Scientist: The target is the Death on curing protein from Desulfosporosinus: MSRFQKKRFNNLLPREILDFHDKLIARHGGAKGHYTDSLGKAESIVAQFHYASSRYKAVEALAAYLMYLIIKGHIFPDGNKRTGLLSGMVFLNINGFHLHANEKELELFAINVADSDSQLKDMIISRMKKWIGARLKRA

The starting design is a minibinder of 91 residues: QNYEKVWKALYKAYNALRNSDGKEKTYTITFTNDNGNKFTFTITVPPDDDDDDDDDDYDSAFSAIITAFAELVYYAVFESDDDDDDRWKKL

Modelled complex:
């Protein structure tokens, strides 16, 4: 999945998600480190996301899906909520949008996603999509 | 500088890298966060001359831009003031 190929949306690499996590932990604290399989989990999430990116037309739907996969995916011992938020926001940025929300709104959003019932995945992603879409600004 | 101005500059550099016209271009982007800290990103879009080295230059430039976006979001959104610093640790 080369960045040099033409695609409907610009995407993040698995290593970039790991780098985001490491930066967040270094700056805000929390338990450092990865699981043995953190890279493999990130690769699986990015593969699922890239497959989905060929089927969705709405950028906020893709951002919601990416954030959901990272927040619920337990990629890391700590920082999954923060990493999910940062990853989704950078994904929007590289696609010409930014999410206009303050820290308190983002905290509650991430907590609600993390605490959500995993059996309600499609409903939760749909609600995330609407929440993001209402706060989306274009360049 | 505010978040939106810096973000637009980074997005312009990112699009220039994706749609290279074969000329080398250098972007220097500086922003100052609400705490007064300054951050400068220098991004060079390599020339498109069919040299074998171009792929490594492109990957490095993309990585620099992605890092700059992450730093922008971090310092505009995730950097807490003194009273809110513990909130992000709980996430």
């Amino acid at each position: 999945m080369s960045r040099f190929q033409k695609k409907r949306f610009n995407n993040l690499l698995p290593r970039e998600i790991l780098d985001f996590h490491d930066k967040l932990i270094a700056r805000h604290g929390g338990a450092k480190g990865h699981y043995t399989d953190s890279l493999g989990k990130a690769e699986s999430i990015v593969a699922q996301f890239h497959y989905a990116s060929s089927r969705y037309k709405a950028v906020e739907a893709l951002a919601a899906y990416l954030m959901y996969l990272i927040i619920k995916g337990h990629i890391f011992p700590d920082g999954n909520k923060r990493t999910g938020l940062l990853s989704g926001m950078v994904f929007l940025n590289i696609n010409g949008f930014h999410l206009h929300a303050n820290e308190k709104e983002l905290e509650l959003f991430a907590i609600n996603v993390a605490d959500s019932d995993s059996q309600l995945k499609d409903m939760i992603i749909s609600r995330m999509k609407k929440w993001i879409g209402a706060r989306l600004k274009r360049a | 500088q505010n978040y939106e101005k810096v973000w637009k500059a980074l997005y312009k550099a990112y699009n220039a890298l994706r749609n290279s016209d074969g000329k080398e271009k250098t972007y220097t982007i500086t922003f100052t966060n609400d705490n007064g800290n300054k951050f400068t990103f220098t991004i060079t879009v390599p020339p498109d001359d069919d040299d074998d080295d171009d792929d490594d230059d492109y990957d490095s430039a993309f990585s620099a831009i992605i890092t700059a976006f992450a730093e922008l979001v971090y310092y505009a959104v995730f950097e807490s003031d003194d009273d809110d610093d513990d909130r992000w640790k709980k996430l």

Where do they meet?

Colleague: The binder's first helix lies against target N10, the stretch from N93 to H98, and A139. Its second helix covers a hydrophobic patch including target F20, L86, M89 and V90, bordered by K23, R27 and H28. Its tail loop reaches target K81, R82, E103 and E107. All structures and effects on binding here are model predictions, with no assay behind them. Each mutant is compared with the parent, the best design so far.

Scientist: What happens with D to N at position 55 and F to Y at position 69 of the binder?

Colleague: That mutant ranks lower. Position 55 has no steady target contact either way. In the second helix, Y69 keeps the phenylalanine's packing against target V90, N93 and I94 and adds a hydrogen bond to N93. Burying a hydroxyl may cost more than that bond repays, though the swaps aren't separated.

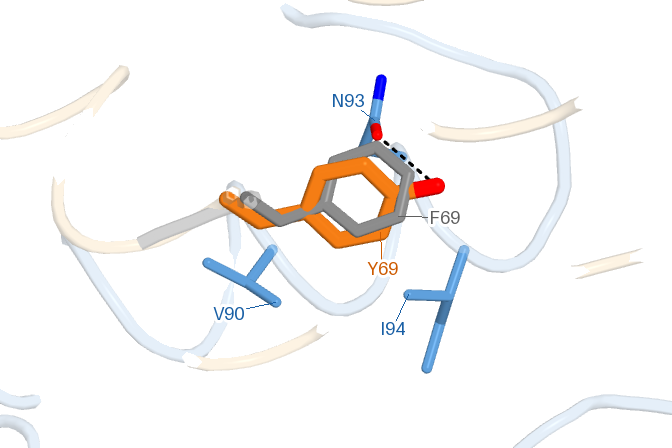
F to Y at position 69 beside target V90, N93 and I94, with the old side chain gray, the new one orange and target residues blue. Only one of the repeated predictions is pictured each time, with dashes for its possible hydrogen bonds; the discussion ignores those that don't recur across predictions.

Scientist: And F to E at position 69 with Y to H at position 74?

Colleague: Predicted affinity falls. E69 hydrogen-bonds to target N93 but lets go of I94. Further along the helix, H74 hydrogen-bonds to target R27 and H28 but loses L24, while binder F78 slips off target L85 and L86. Trading hydrophobic packing for polar bonds seems a poor exchange here.

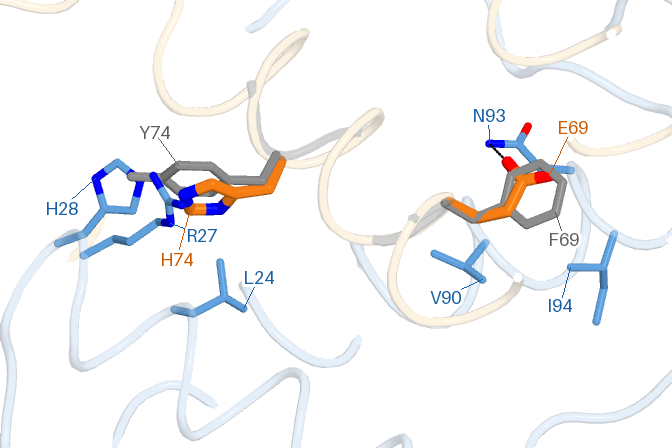
F to E at position 69 and Y to H at position 74, with target L24, R27, H28, V90, N93 and I94.

Scientist: What about D to V at position 59 and F to K at position 78?

Colleague: The pair is predicted to be strongly deleterious, and the model can't place the binder reliably. D59 only grazes target F4, whereas F78, just past the second helix, rests on target L24, H28, L85 and L86. Lysine might be repelled by nearby target R27 and R82, but either swap could be responsible.

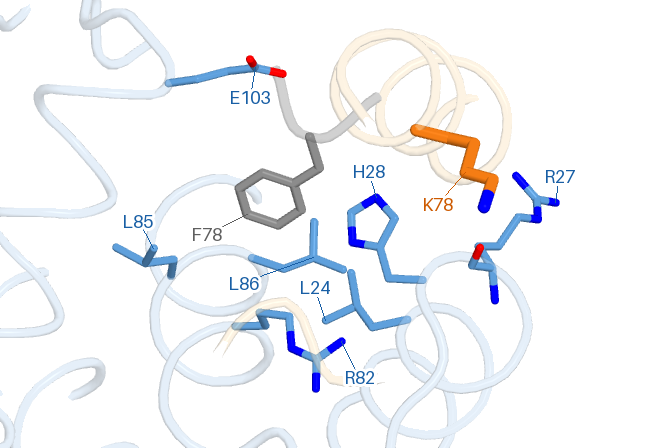
F to K at position 78, laid onto the parent's pose, with target L24, R27, H28, R82, L85 and L86.

Scientist: Suppose we take Y to R at position 11 and R to L at position 87.

Colleague: The modelled interface deteriorates. In the first helix, Y11 lies across target I94, N95 and G96, but arginine reaches only G96, and binder Y3 and W7 lose contacts too. In the tail, L87 gives up the salt bridges to target E103 and E107, packing against them and L106 instead. This mutant alone can't apportion the blame.

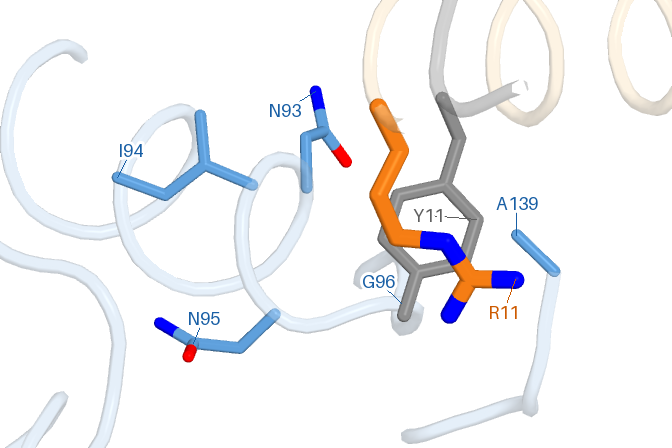
Y to R at position 11, with target I94, N95 and G96.

Scientist: How about Y to Q at position 11 with Y to H at position 14?

Colleague: It ranks far lower, with no dependable binding pose. The parent's tyrosines flank target I94, with Y14 also touching target N10. Smaller, more polar side chains presumably leave that isoleucine poorly covered.

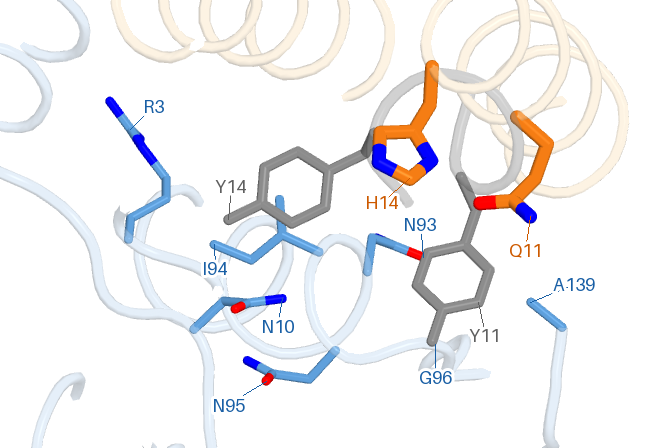
Y to Q at position 11 and Y to H at position 14, with target N10, I94, N95 and G96.

Scientist: What do Y to A at position 58 and Y to L at position 75 do?

Colleague: They are predicted to be neutral. Both are in the second helix, where Y58 makes no lasting target contact and Y75 just brushes target R27. Neither replacement engages the target, so these rings appear dispensable.

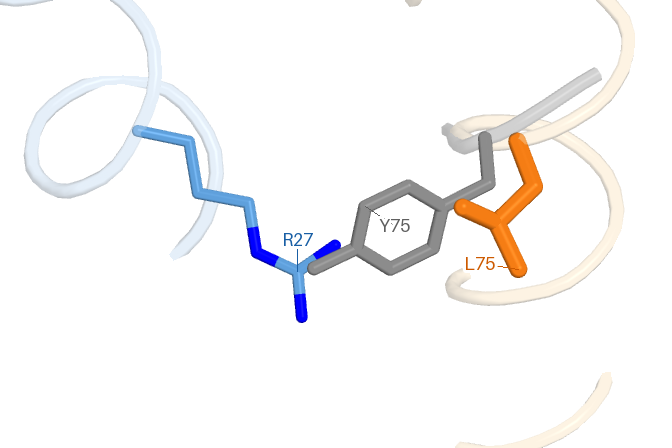
Y to L at position 75, with target R27.

Scientist: And F to L at position 62?

Colleague: The rank holds about level. F62, in the second helix, leans on target R3, and leucine loses that contact. Binder W88 gains a hydrogen bond to target E103 elsewhere. The contact with R3 looks peripheral.

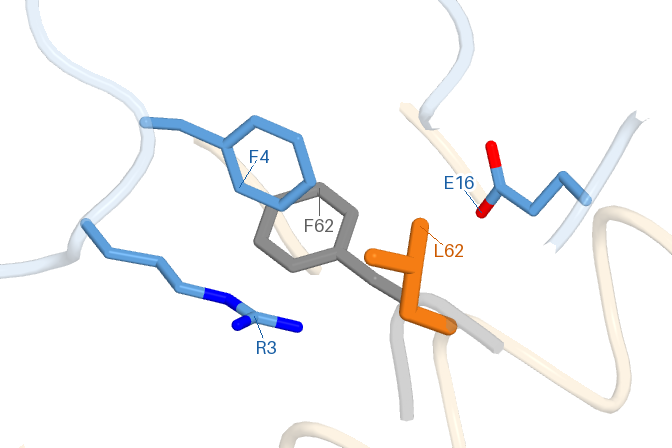
F to L at position 62, with target R3, F4 and E16.

Scientist: What does Y to F at position 14 give?

Colleague: Predicted affinity hardly moves. Phenylalanine sits against target N10 and I94 just as tyrosine does, suggesting the hydroxyl adds little. The original tyrosine stays.

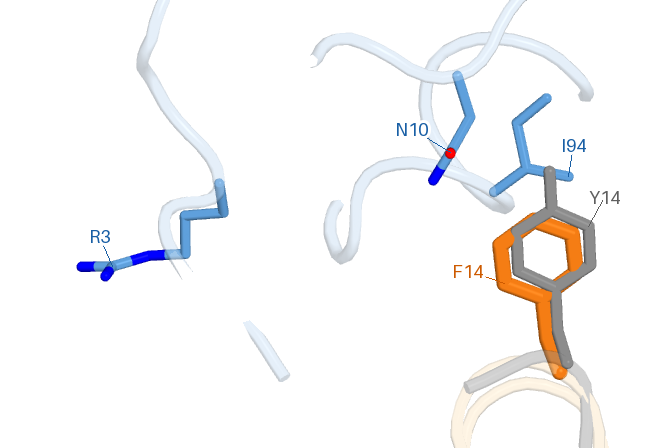
Y to F at position 14, with target R3, N10 and I94.

Scientist: How does F to R at position 69 fare?

Colleague: It is computed to be highly unfavorable, and no convincing pose emerges. This lone swap puts a charge where the ring meets target V90, N93 and I94. With the tyrosine and glutamate mutants, it suggests a spot that prefers a nonpolar side chain.

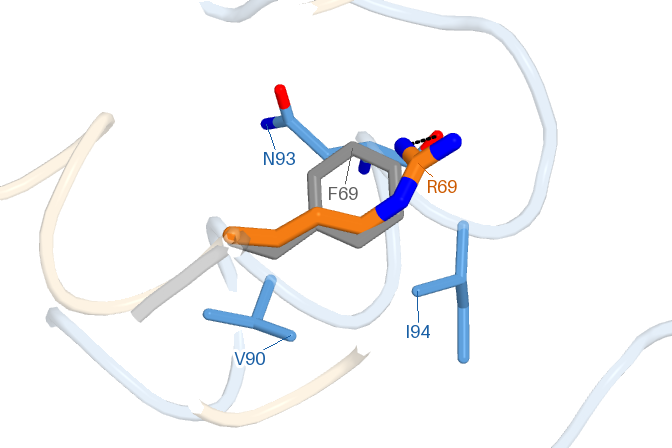
F to R at position 69, with target V90, N93 and I94.

Scientist: What about V to I at position 73 and V to Y at position 77?

Colleague: This mutant ranks higher and becomes the parent. Both positions are late in the second helix. I73 keeps target L86 and M89 and extends to V90, while Y77 lies on target M89 and L106, as valine does. Larger side chains may fill this hydrophobic surface better, even though binder F78 loses target L86.

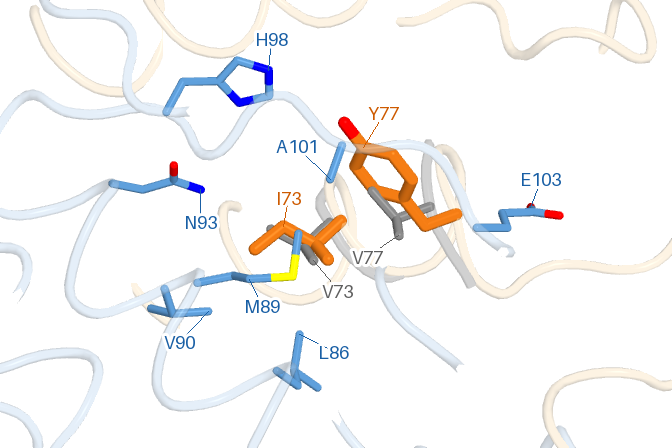
V to I at position 73 and V to Y at position 77, with target L86, M89 and V90.

Scientist: On that parent, what does Y to R at position 11 do alone?

Colleague: Predicted affinity falls sharply. Tyrosine here touches target I94, N95, G96 and A139, and arginine retains only G96. Binder W7 loses target G96 and F97, and binder E4 loses its salt bridge to target K137. The ring seems to help seat the first helix.

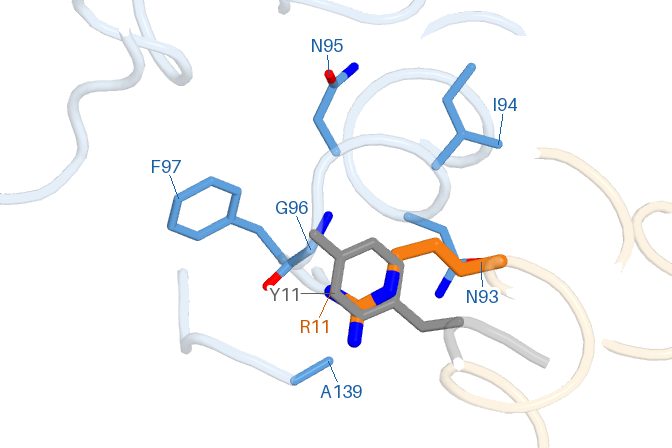
Y to R at position 11, with target I94, N95, G96, F97 and A139.

Scientist: And E to V at position 71 with I to V at position 73?

Colleague: The modelled interface is about as good as before. V71 gives up salt bridges to target K23 and R27, and V73 withdraws from target V90, while binder Y74 picks up target L24 and a hydrogen bond to H28. Either that compensates, or the lost contacts matter little.

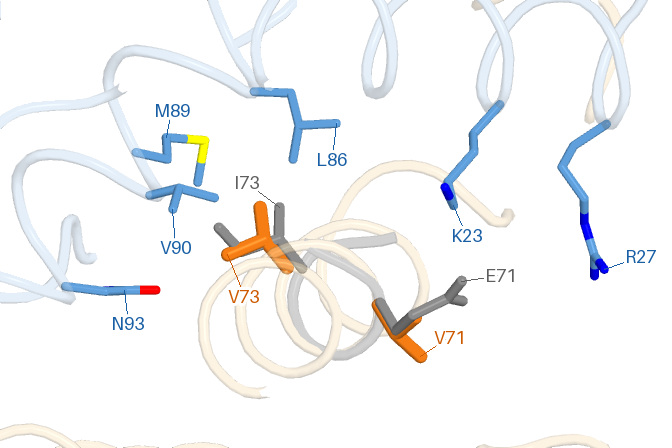
E to V at position 71 and I to V at position 73, with target K23, R27, L86, M89 and V90.

Scientist: What about K to M at position 90?

Colleague: That is predicted to be neutral. In this parent the tail lysine only skims target K81, and methionine finds no regular partner, so little is at stake.

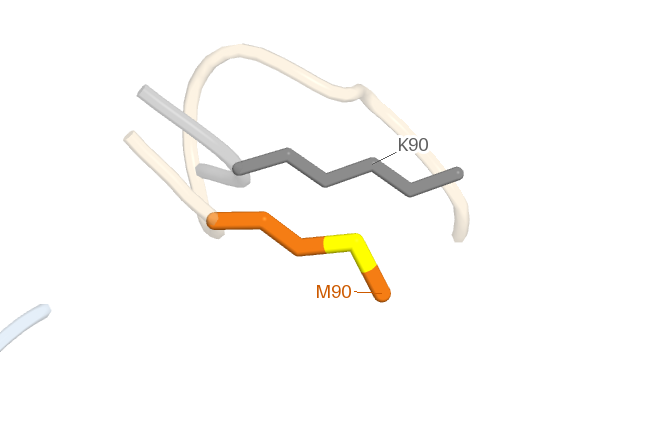
K to M at position 90, with no target residue near enough to draw.

Scientist: How does Y to I at position 74 compare?

Colleague: It ranks alongside the parent. Tyrosine rests on target R27 and H28, whereas isoleucine touches L24, R27 and L86. Binder E71 loses its salt bridge to R27. A branched hydrophobic side chain apparently serves as well as the ring.

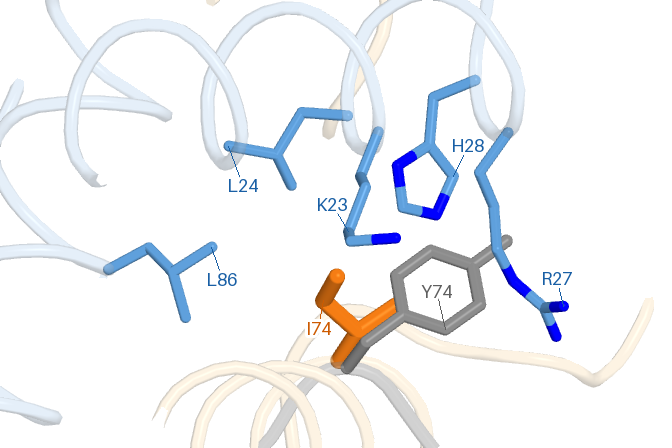
Y to I at position 74, with target L24, R27, H28 and L86.

Scientist: Take W to F at position 7 and Y to V at position 77.

Colleague: Predicted affinity is essentially unchanged. In the first helix, F7 keeps most of the tryptophan's footprint, losing target R138 and the hydrogen bond to N93. V77 keeps target M89 but drops L106. Since restoring valine at either 73 or 77 is tolerated, albeit alongside other swaps, neither position can claim the earlier gain alone.

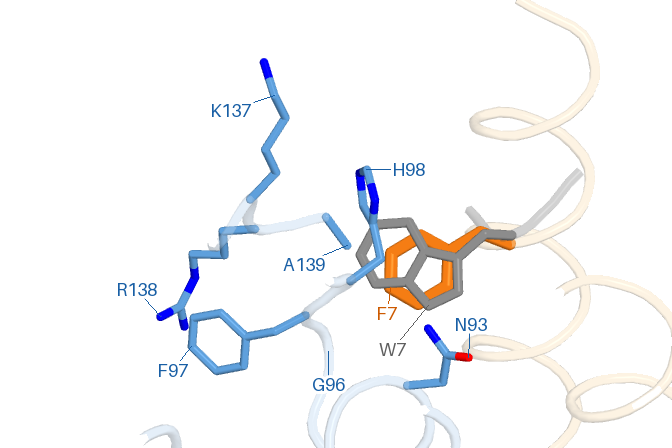
W to F at position 7, with target N93, G96, F97, H98, R138 and A139.

Scientist: What happens with F to D at position 78 and R to L at position 87?

Colleague: The modelled interface improves, and both swaps are carried forward. D78 gives up target L24 and scarcely meets H28, but binder Y74 now packs on L24 and hydrogen-bonds to H28. Binder Y77 gains a hydrogen bond to the backbone of target A101. L87 trades salt bridges for packing against target E103, L106 and E107. The benefit may come from this resettling, and aspartate may suit the positive surroundings, but neither swap is isolated.

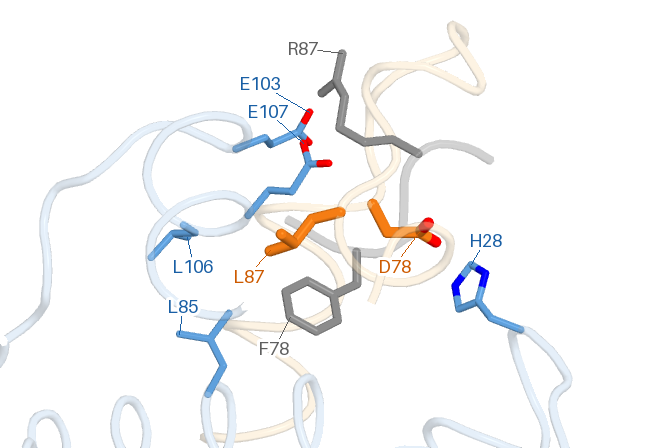
F to D at position 78 and R to L at position 87, with the old binder laid onto the new pose, beside target H28, L85, E103, L106 and E107.

Scientist: And E to D at position 71?

Colleague: The swap is computed to be favorable, so this is the new parent. Both acids form a salt bridge from the second helix to target R27, so the contacts don't explain the gain. A shorter side chain might lose less freedom on binding.

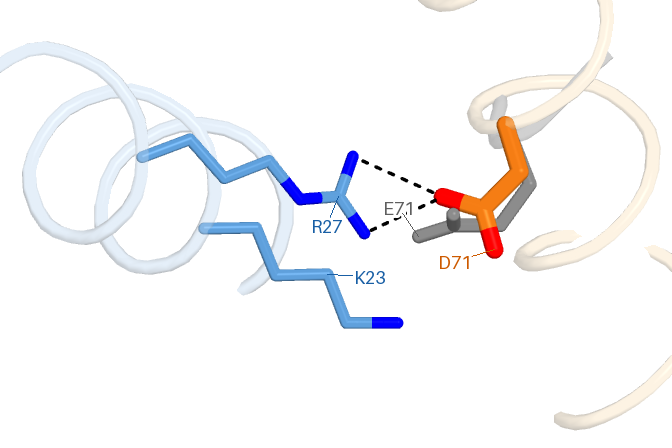
E to D at position 71, with target K23 and R27.

Scientist: What about W to M at position 7 with D to S at position 86?

Colleague: The rank barely shifts. M7 holds target N93, H98 and A139 but loses G96, F97, R138 and the hydrogen bond to the N93 backbone. In the tail, S86 loses the hydrogen bond to target H28. The tryptophan's broad footprint seems more than is needed.

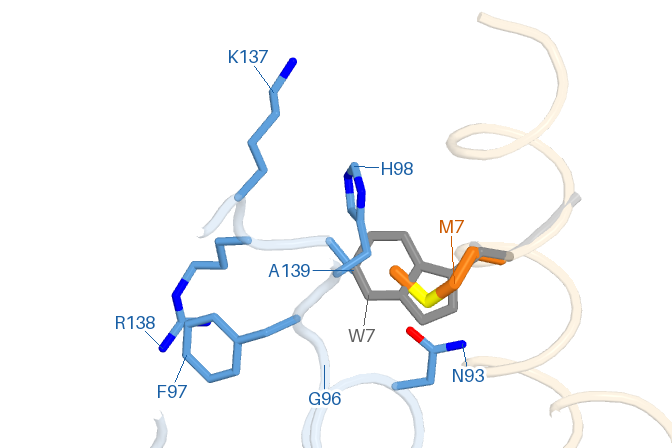
W to M at position 7, with target N93, G96, F97, H98, R138 and A139.

Scientist: And Y to R at position 11 on the current parent?

Colleague: It is predicted to be deleterious. Arginine again touches only target G96, abandoning I94, N95 and A139, while binder Y3 and W7 lose their hydrogen bonds to target N93. The changes elsewhere evidently don't make up for the missing ring.

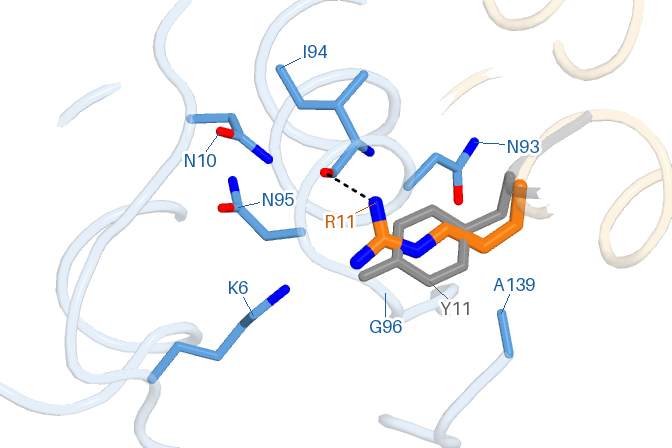
Y to R at position 11, with target N93, I94, N95, G96 and A139.

Scientist: Which design comes out best overall?

Colleague: The one carrying E to D at position 71, V to I at position 73, V to Y at position 77, F to D at position 78 and R to L at position 87. It ranks far higher than the start, with a confidently predicted interface. Its sequence is: QNYEKVWKALYKAYNALRNSDGKEKTYTITFTNDNGNKFTFTITVPPDDDDDDDDDDYDSAFSAIITAFADLIYYAYDESDDDDDDLWKKL

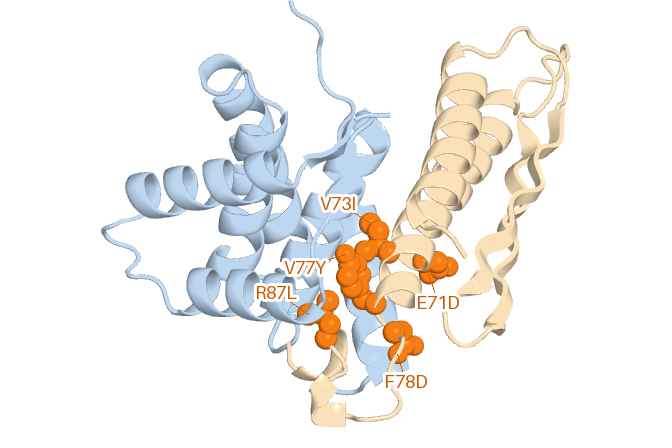
The whole final complex, target pale blue and binder pale orange, with side chains that differ from the start as orange spheres.

Scientist: So what does this target want from a binder?

Colleague: The predictions favor covering target V90 and I94 with binder rings, tyrosine at 11 and phenylalanine at 69. Position 14 takes tyrosine or phenylalanine, and 7 accepts tryptophan, phenylalanine or methionine. Along the second helix they favor hydrophobic packing, with I73 and Y77 as a pair and tyrosine or isoleucine at 74. Aspartate is preferred to glutamate at 71, facing target R27, and D78 is favored together with L87. Binder I66, A70, W88 and L91 also pack against the target but are never varied, while 58, 62, 75 and 90 look tolerant.

The predictions argue against arginine at 11 or 69, the clearest penalties. More tentatively, since they come from paired swaps, they disfavor polar replacements at 11, 14, 69 and 74, and lysine at 78. Above all, avoid giving up hydrophobic cover around target I94 for a charge or an extra hydrogen bond.